Designing a minibinder against a pyridoxamine 5'-phosphate oxidase putative domain-containing protein

A binder at this site has to cover a set of beta strands where leucine, valine, proline and tyrosine side chains lie among histidines, arginines and polar backbone groups. The chemical problem is to bury the nonpolar surface without leaving those polar neighbors short of partners. The target is a pyridoxamine 5'-phosphate oxidase putative domain-containing protein from Acidimicrobiia, and the binder has 64 residues. Every structure and binding outcome here is computed by a predictive model, and none is measured.

Target sequence: MSLAVEPGDLAGVAQQHGPAAYVLTTGADGRPRVIHVAVDVADDGTISGVVGRSAAANAVDRPNLCVLWPPAADGFSLIADGAATVNGEPSPDTPITITVTSAVRHRPARSQNQ

Starting binder: MPERLKNSEVILEARVSLPTPDGMKRYDLTIFRDRDTGKLSFLAVPADLIDPEDVDEYSADIDR

In silico complex, binder last:
């Protein structure tokens, strides 16, 4: 089940999911990488965080990425797709910002008979 | 199933789109947490994966 979230609502919705998220990038071989970092969501929906060198390098080369928050109390996860801007050169602590193009709250199908 | 994931719980499941050299592709993502250590890892399987024996190639640990 997926429920659309407008970028302008993302900050309020993300607070339900917590201060940390999974940031997904891809390497030159097309393989996904996942990091788990603190993120901040501005009122306009822009996501910011500090990532390691490898994730930053991937985001420079392939700026389309995905941000996932863990499930909230209602069992929904939050998924945002966007494009990254890497602020400076890749380093062990590289600031990035992500301009969100779409976001959804998502609950995968699972057993409900418990 | 990768051996390192046997003692893990599923935290999150999602289908995501990510860029590759062949264009944007969809992946079935699962995030795991080890029940004993709390260590995070993931499995990100291409949605068009033909050979299920290749699934183990798509797992790795999650770092900061």
């Amino acid at each position: 089940m997926s429920l659309a979230v407008e970028p302008g609502d993302l900050a309020g919705v993300a607070q339900q999911h917590g201060p940390a998220a999974y940031v997904l990038t891809t390497g030159a071989d097309g393989r996904p990488r996942v990091i788990h970092v603190a993120v901040d969501v501005a009122d306009d929906g822009t996501i910011s965080g500090v990532v390691g060198r490898s994730a930053a390098a991937n985001a420079v080369d392939r700026p389309n990425l995905c941000v996932l928050w863990p499930p909230a109390a209602d069992g929904f996860s939050l998924i945002a797709d966007g494009a990254a801007t890497v602020n400076g050169e890749p380093s062990p602590d590289t600031p990035i910002t992500i301009t969100v193009t779409s976001a959804v709250r998502h609950r995968p199908a699972r057993s409900q008979n418990q | 199933m990768p051996e390192r994931l046997k003692n893990s719980e599923v935290i999150l499941e999602a289908r995501v789109s990510l860029p590759t050299p062949d264009g944007m592709k969809r992946y079935d993502l699962t995030i795991f947490r080890d029940r004993d250590t709390g260590k995070l890892s993931f499995l990100a399987v291409p949605a068009d994966l033909i050979d299920p024996e290749d699934v183990d190639e798509y797992s790795a640990d999650i770092d900061r």

Each design makes one replacement in the current lead, which at first is the starting binder. Replacements always refer to binder residues.

1. L12D replaces a leucine in the binder's first strand that touches target Y22, L68 and S77. Predicted binding is essentially unchanged, and the starting binder remains the current lead. The aspartate meets target P71 and hydrogen bonds to S77, while binder V16 and L29 lose contact with target L68. The new polar bond may offset the lost nonpolar contact.

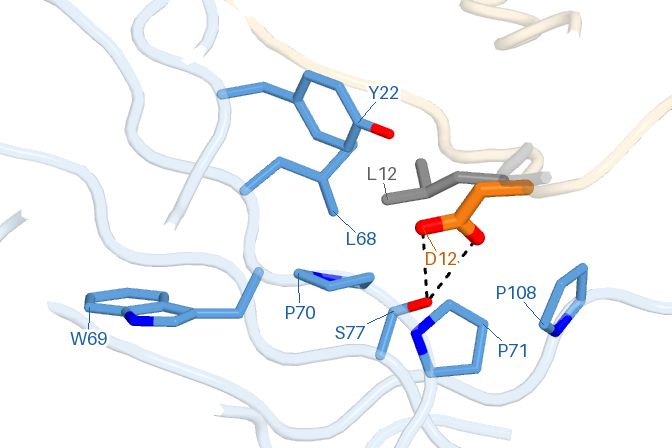
L12D, with the old side chain in gray, the new one in orange, and target residues including Y22, L68, P71 and S77 in blue. Dashes in these pictures mark polar contacts in a single prediction; the text counts only contacts that most of the models share.

2. A14Y replaces a first-strand alanine that only grazes target I79. Predicted binding is improved, and this design becomes the current lead. The tyrosine lies against target L68, I79 and H106, although binder L12, V16 and L18 give up target S77, L68 and L65, respectively. The ring probably covers surface that a methyl group cannot reach.

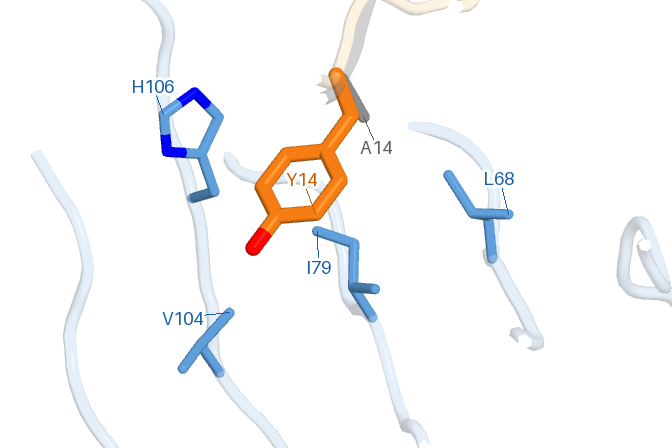
A14Y beside target L68, I79, V104 and H106.

3. Y27I replaces a second-strand tyrosine that rests on target P32 and hydrogen bonds to the backbone of target G30. Predicted affinity falls sharply, and the replacement is dropped. Isoleucine still touches P32 but makes no hydrogen bond. Aromatic rings often stack well on proline, so a branched aliphatic side chain may be a poor substitute for that flat face.

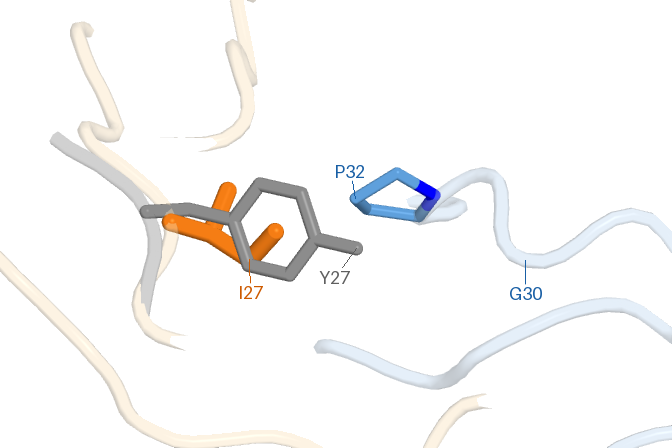
Y27I beside target G30 and P32.

4. L18F replaces a first-strand leucine nestled among target L24, T26 and P32. The design is predicted to bind far worse than the current lead. Phenylalanine keeps only T26, and neighboring binder P19 loses its backbone hydrogen bond to that target residue. The larger, rigid ring probably cannot settle where leucine sits.

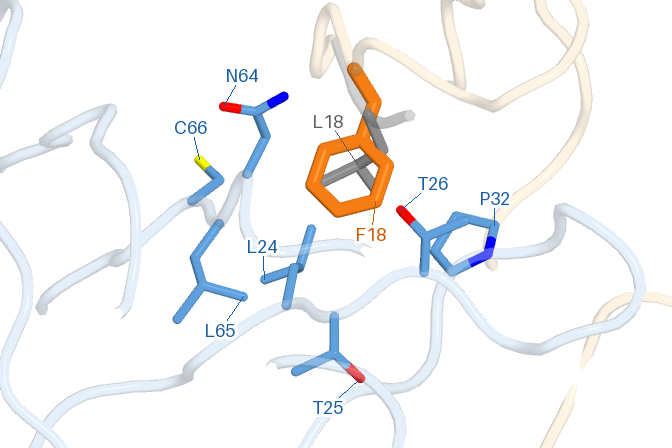
L18F among target residues including L24, T26, P32 and C66.

5. V16L replaces a first-strand valine in contact with target L24 and C66. This is predicted to weaken binding, so valine stays. Leucine retains L24 alone, and binder L18, P19 and T20 lose contact with target T26, R62 and G30, respectively. The longer side chain may nudge this stretch of strand out of place.

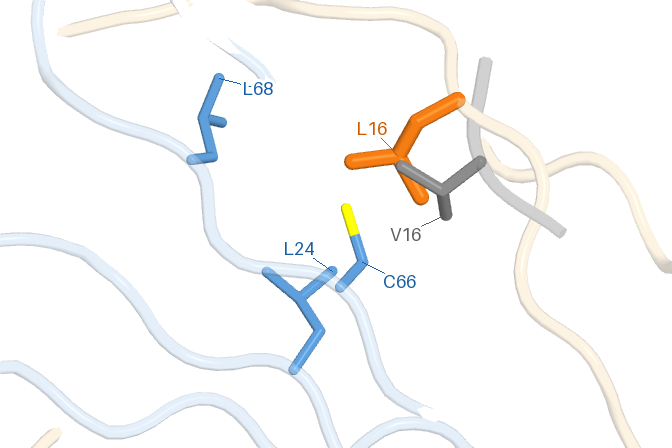
V16L with target L24, C66 and L68.

6. F42Y replaces a third-strand phenylalanine that touches target V34 in the current lead. Predicted affinity holds about level, and the replacement is not kept. Tyrosine contacts target R33 and V34 and hydrogen bonds to the backbone of P32. Losses elsewhere, including the contact of binder L12 with target Y22, may cancel these gains.

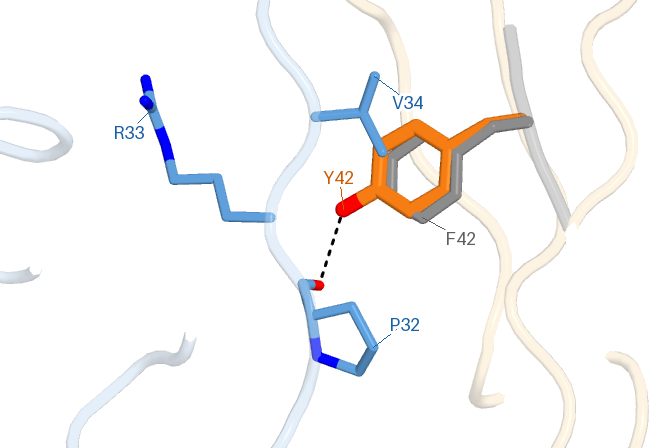
F42Y next to target P32, R33 and V34.

7. S17T replaces a first-strand serine that has no lasting contact with the target. Predicted binding is about the same, and the current lead stands. Threonine also finds no partner, probably because side chains alternate along a strand and this one points away from the interface.

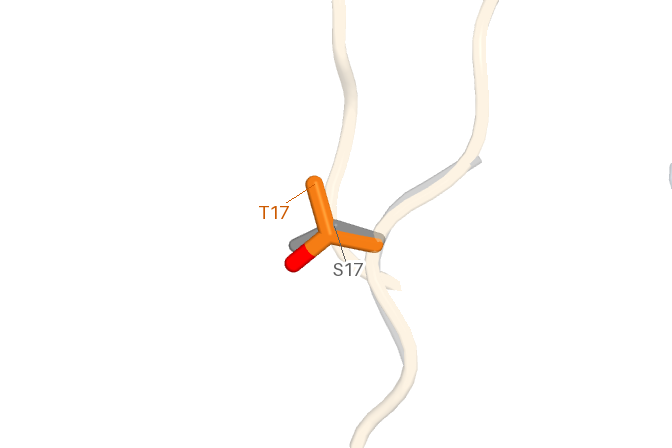
S17T, with no target residue near enough to be drawn.

8. E57M replaces a glutamate in the binder's helix that makes a backbone hydrogen bond to target R31. The design is about as likely to bind, by the model, and is not carried forward. Methionine preserves that bond, which suggests that a negative charge is not essential here.

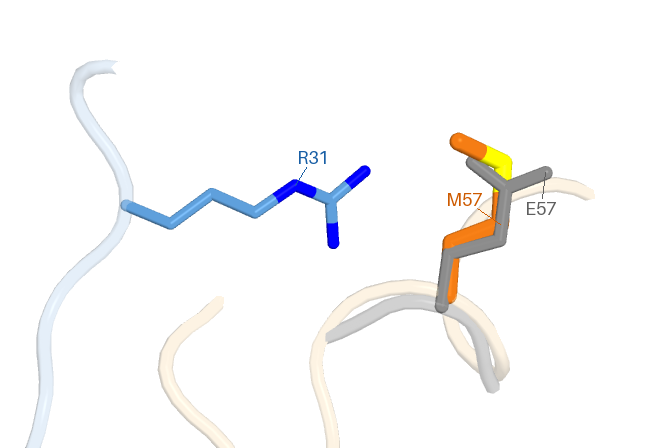
E57M beside target R31.

9. E13Y replaces a first-strand glutamate that just brushes target H106. Predicted binding is reduced, so glutamate stays. Tyrosine makes only a glancing contact with target P108, while binder V16, L18 and P19 lose target C66, T26 and R62, respectively. The marginal contacts at position 13 itself do not explain the result.

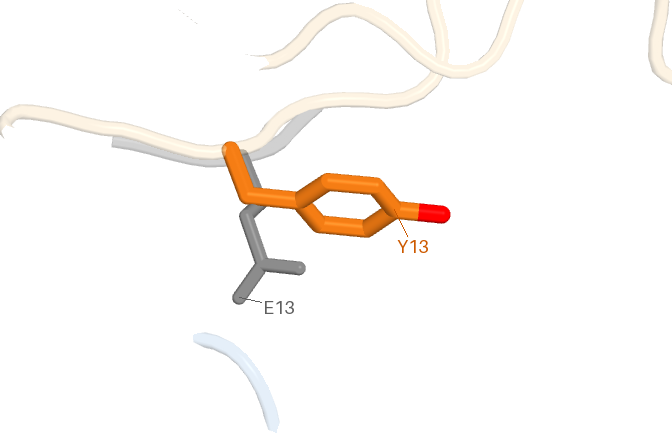
E13Y, with no target residue within drawing range.

10. D63N replaces a loop aspartate whose backbone hydrogen bonds to the backbones of target V34 and H36. Predicted binding is effectively unchanged, and the current lead is retained. Asparagine keeps the bond to H36, though not to V34. Because this pairing uses main-chain atoms, it probably depends little on side-chain charge.

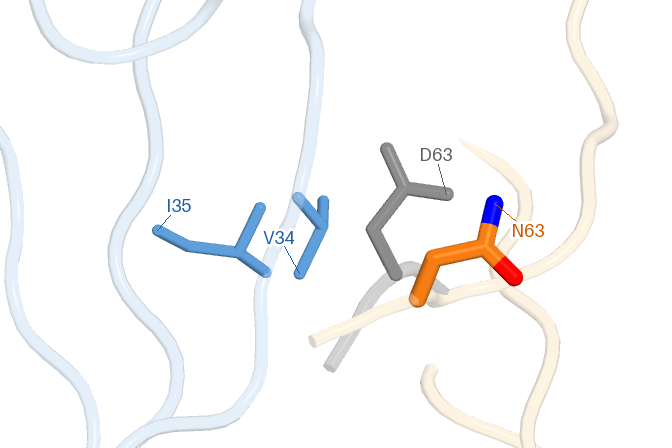
D63N alongside target V34 and I35.

11. L18N replaces the first-strand leucine that contacts target L24, T26 and P32. Predicted affinity falls, and leucine stays. Asparagine hydrogen bonds to target T26 and the G30 backbone but leaves L24 and P32, and binder P19 loses its backbone bond to T26. The new bonds apparently do not repay the lost nonpolar contact and the cost of taking an amide out of water.

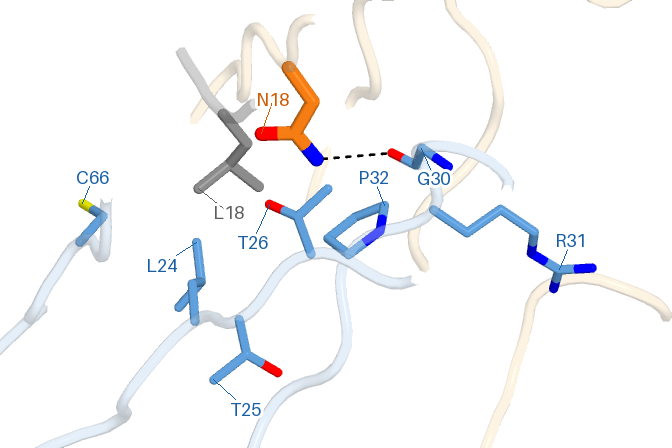
L18N among target residues including L24, T26, G30 and P32.

12. I31D replaces a second-strand isoleucine that leans on target Y22. The design is far less likely to bind, by the model, and is set aside. Aspartate makes no stable target contact, and binder V16, T20 and L29 lose target C66, G30 and L68, respectively. A short, strongly hydrated carboxylate is probably ill suited to covering an aromatic ring.

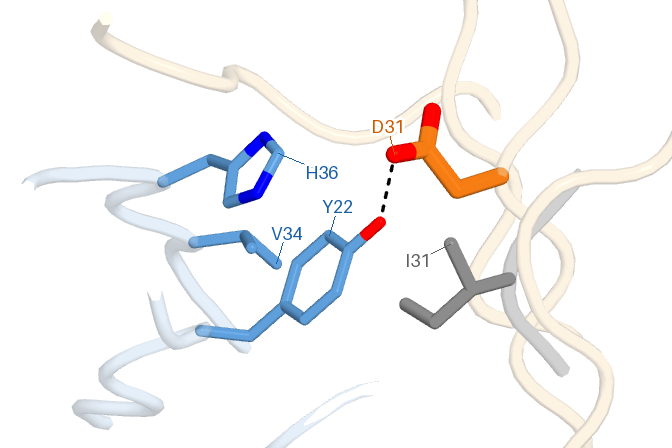
I31D with target Y22, V34 and H36.

13. L12Y replaces the first-strand leucine that now touches target Y22 and L68. Predicted binding is greatly reduced, and the current lead stands. Tyrosine keeps both partners, adds target P71 and hydrogen bonds to S77, but binder V16, L18 and P19 lose contacts farther along the strand. Aspartate reaches P71 and S77 without penalty in the starting binder, so the ring's bulk is the likelier problem.

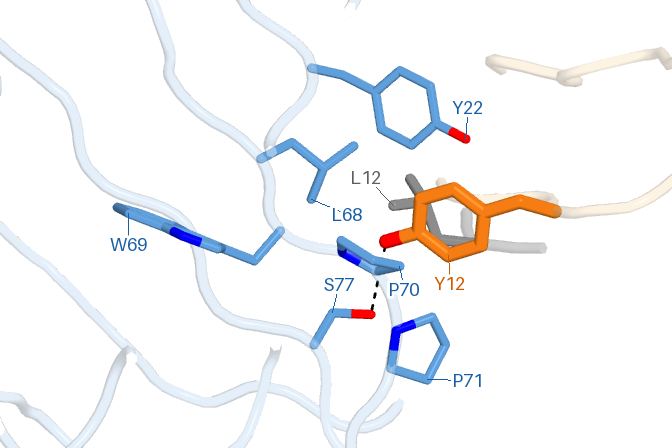
L12Y near target residues including Y22, L68, P71 and S77.

14. E57D replaces the helix glutamate that has a backbone hydrogen bond to target R31. The design is predicted to bind worse and is dropped. Aspartate has no persistent target contact, and binder P19 loses its backbone bond to target T26. Since uncharged methionine is tolerated, side-chain length or aspartate's poorer fit in a helix may matter more than charge.

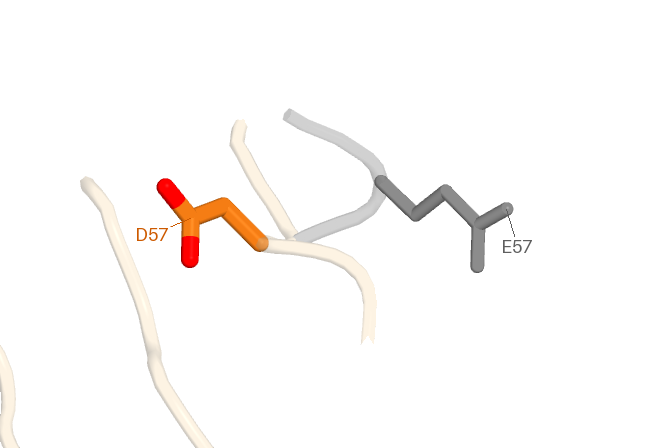
E57D, with the old binder laid onto the new pose and no target residue close enough to draw.

15. T20N replaces a first-strand threonine that sits against target G30. This is predicted to weaken binding, so threonine stays. Asparagine only skims G30, and new polar contacts from binder R64 to target P92 and D93 do not make up the difference. Threonine's compact, branched shape may fit better against the backbone that glycine leaves exposed.

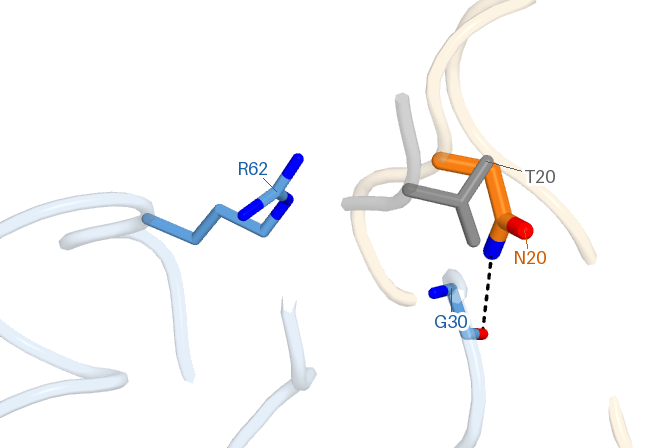
T20N near target G30 and R62.

16. P19W replaces a first-strand proline that touches target R62 and N64 and makes a backbone hydrogen bond to T26. Predicted affinity is about the same, and proline is retained. Tryptophan keeps only N64. New contacts elsewhere may compensate, including a salt bridge from binder D56 to target R31 and contact between binder Y58 and target P32.

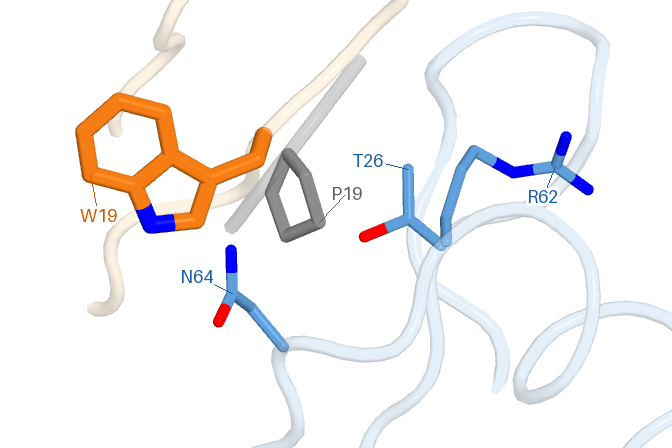
P19W with target T26, R62 and N64.

17. Y27F replaces the second-strand tyrosine that lies on target P32 and hydrogen bonds to the G30 backbone. Predicted affinity rises, and this design, which also carries A14Y, becomes the current lead. Phenylalanine keeps P32 without the hydrogen bond. Taken with Y27I, this suggests that the ring is what counts, and that the hydroxyl may cost more to desolvate than its bond returns.

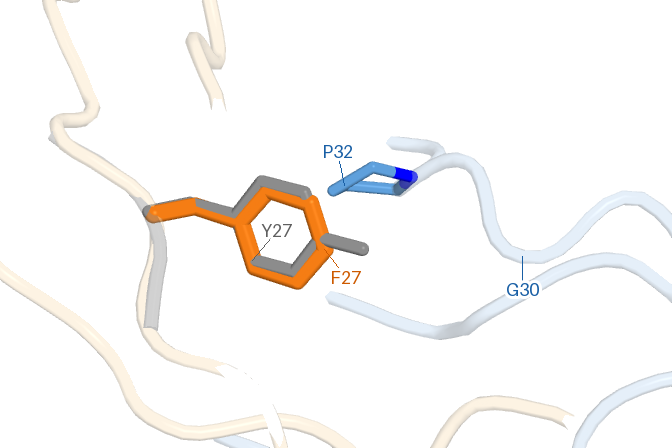
Y27F beside target G30 and P32.

18. Y14A replaces the first-strand tyrosine that covers target L68, I79 and H106. Predicted binding is reduced, so tyrosine stays. Alanine scarcely reaches I79, although binder V16 and L18 regain target L68 and L65, respectively. The ring at position 14 thus appears to help with either aromatic residue at position 27.

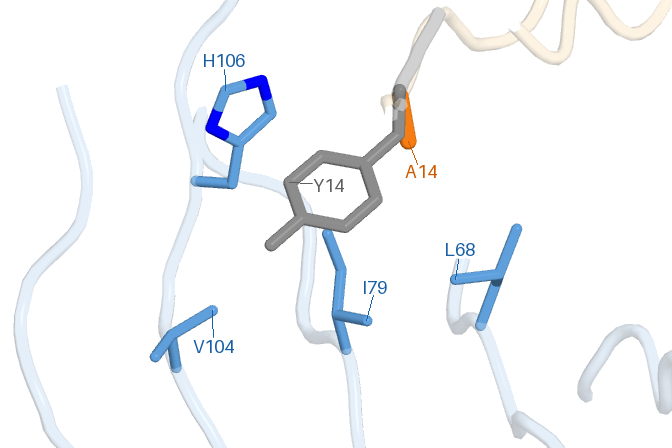
Y14A with target L68, I79, V104 and H106.

19. A44V replaces a third-strand alanine that contacts target P32. The design is less likely to bind, by the model, and is not kept. Valine still touches P32, but binder F42 no longer does. The added methyl groups probably crowd the side chains gathered around this proline.

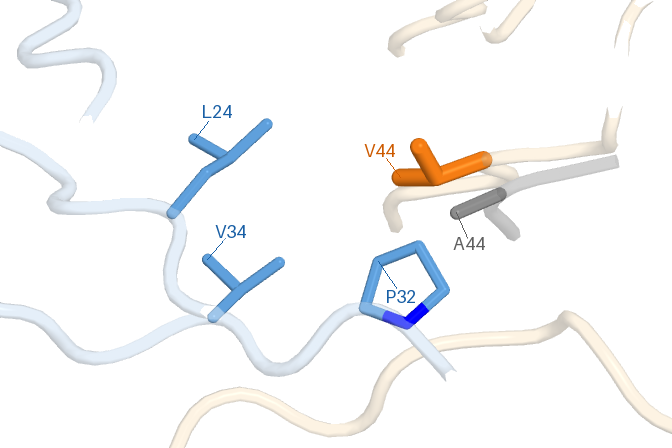
A44V near target L24, P32 and V34.

The best design overall is design 17, which carries A14Y and Y27F. It is predicted to bind far better than the starting binder, and its modelled interface is confident.

Final binder: MPERLKNSEVILEYRVSLPTPDGMKRFDLTIFRDRDTGKLSFLAVPADLIDPEDVDEYSADIDR

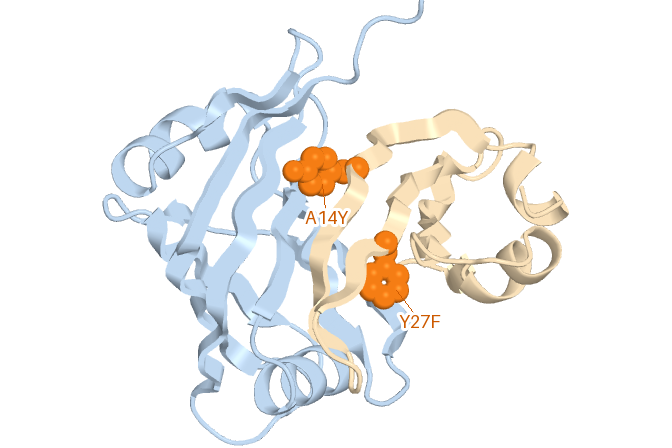
The whole final complex, with the target in pale blue, the binder in pale orange, and the changed binder side chains Y14 and F27 as orange spheres.

The predictions favor a closely fitted, mostly nonpolar binder sheet. It has a tyrosine at position 14 over target L68, I79 and H106, and an aromatic ring at 27, preferably phenylalanine, on target P32. Medium-sized aliphatic side chains carry much of the rest: binder V16 against target L24 and C66, binder L18 against target L24 and P32, and binder I31 against target Y22. Threonine is favored over asparagine at 20, and alanine over valine at 44. Backbone hydrogen bonds link binder position 57 to target R31, with glutamate or methionine, and position 63 to target H36, with aspartate or asparagine. Binder L29, L40 and I62 also line the interface but are untested, while positions 17, 19 and 42 tolerate the replacements tried.

The predictions argue against extra bulk at binder positions 12, 13, 16, 18 and 44, against polar side chains in place of L18 or I31, and against aspartate at 57. None of the new hydrogen bonds made by a replaced residue improves predicted binding, so at this site the model favors nonpolar side chains of matching size and shape over added polar contacts.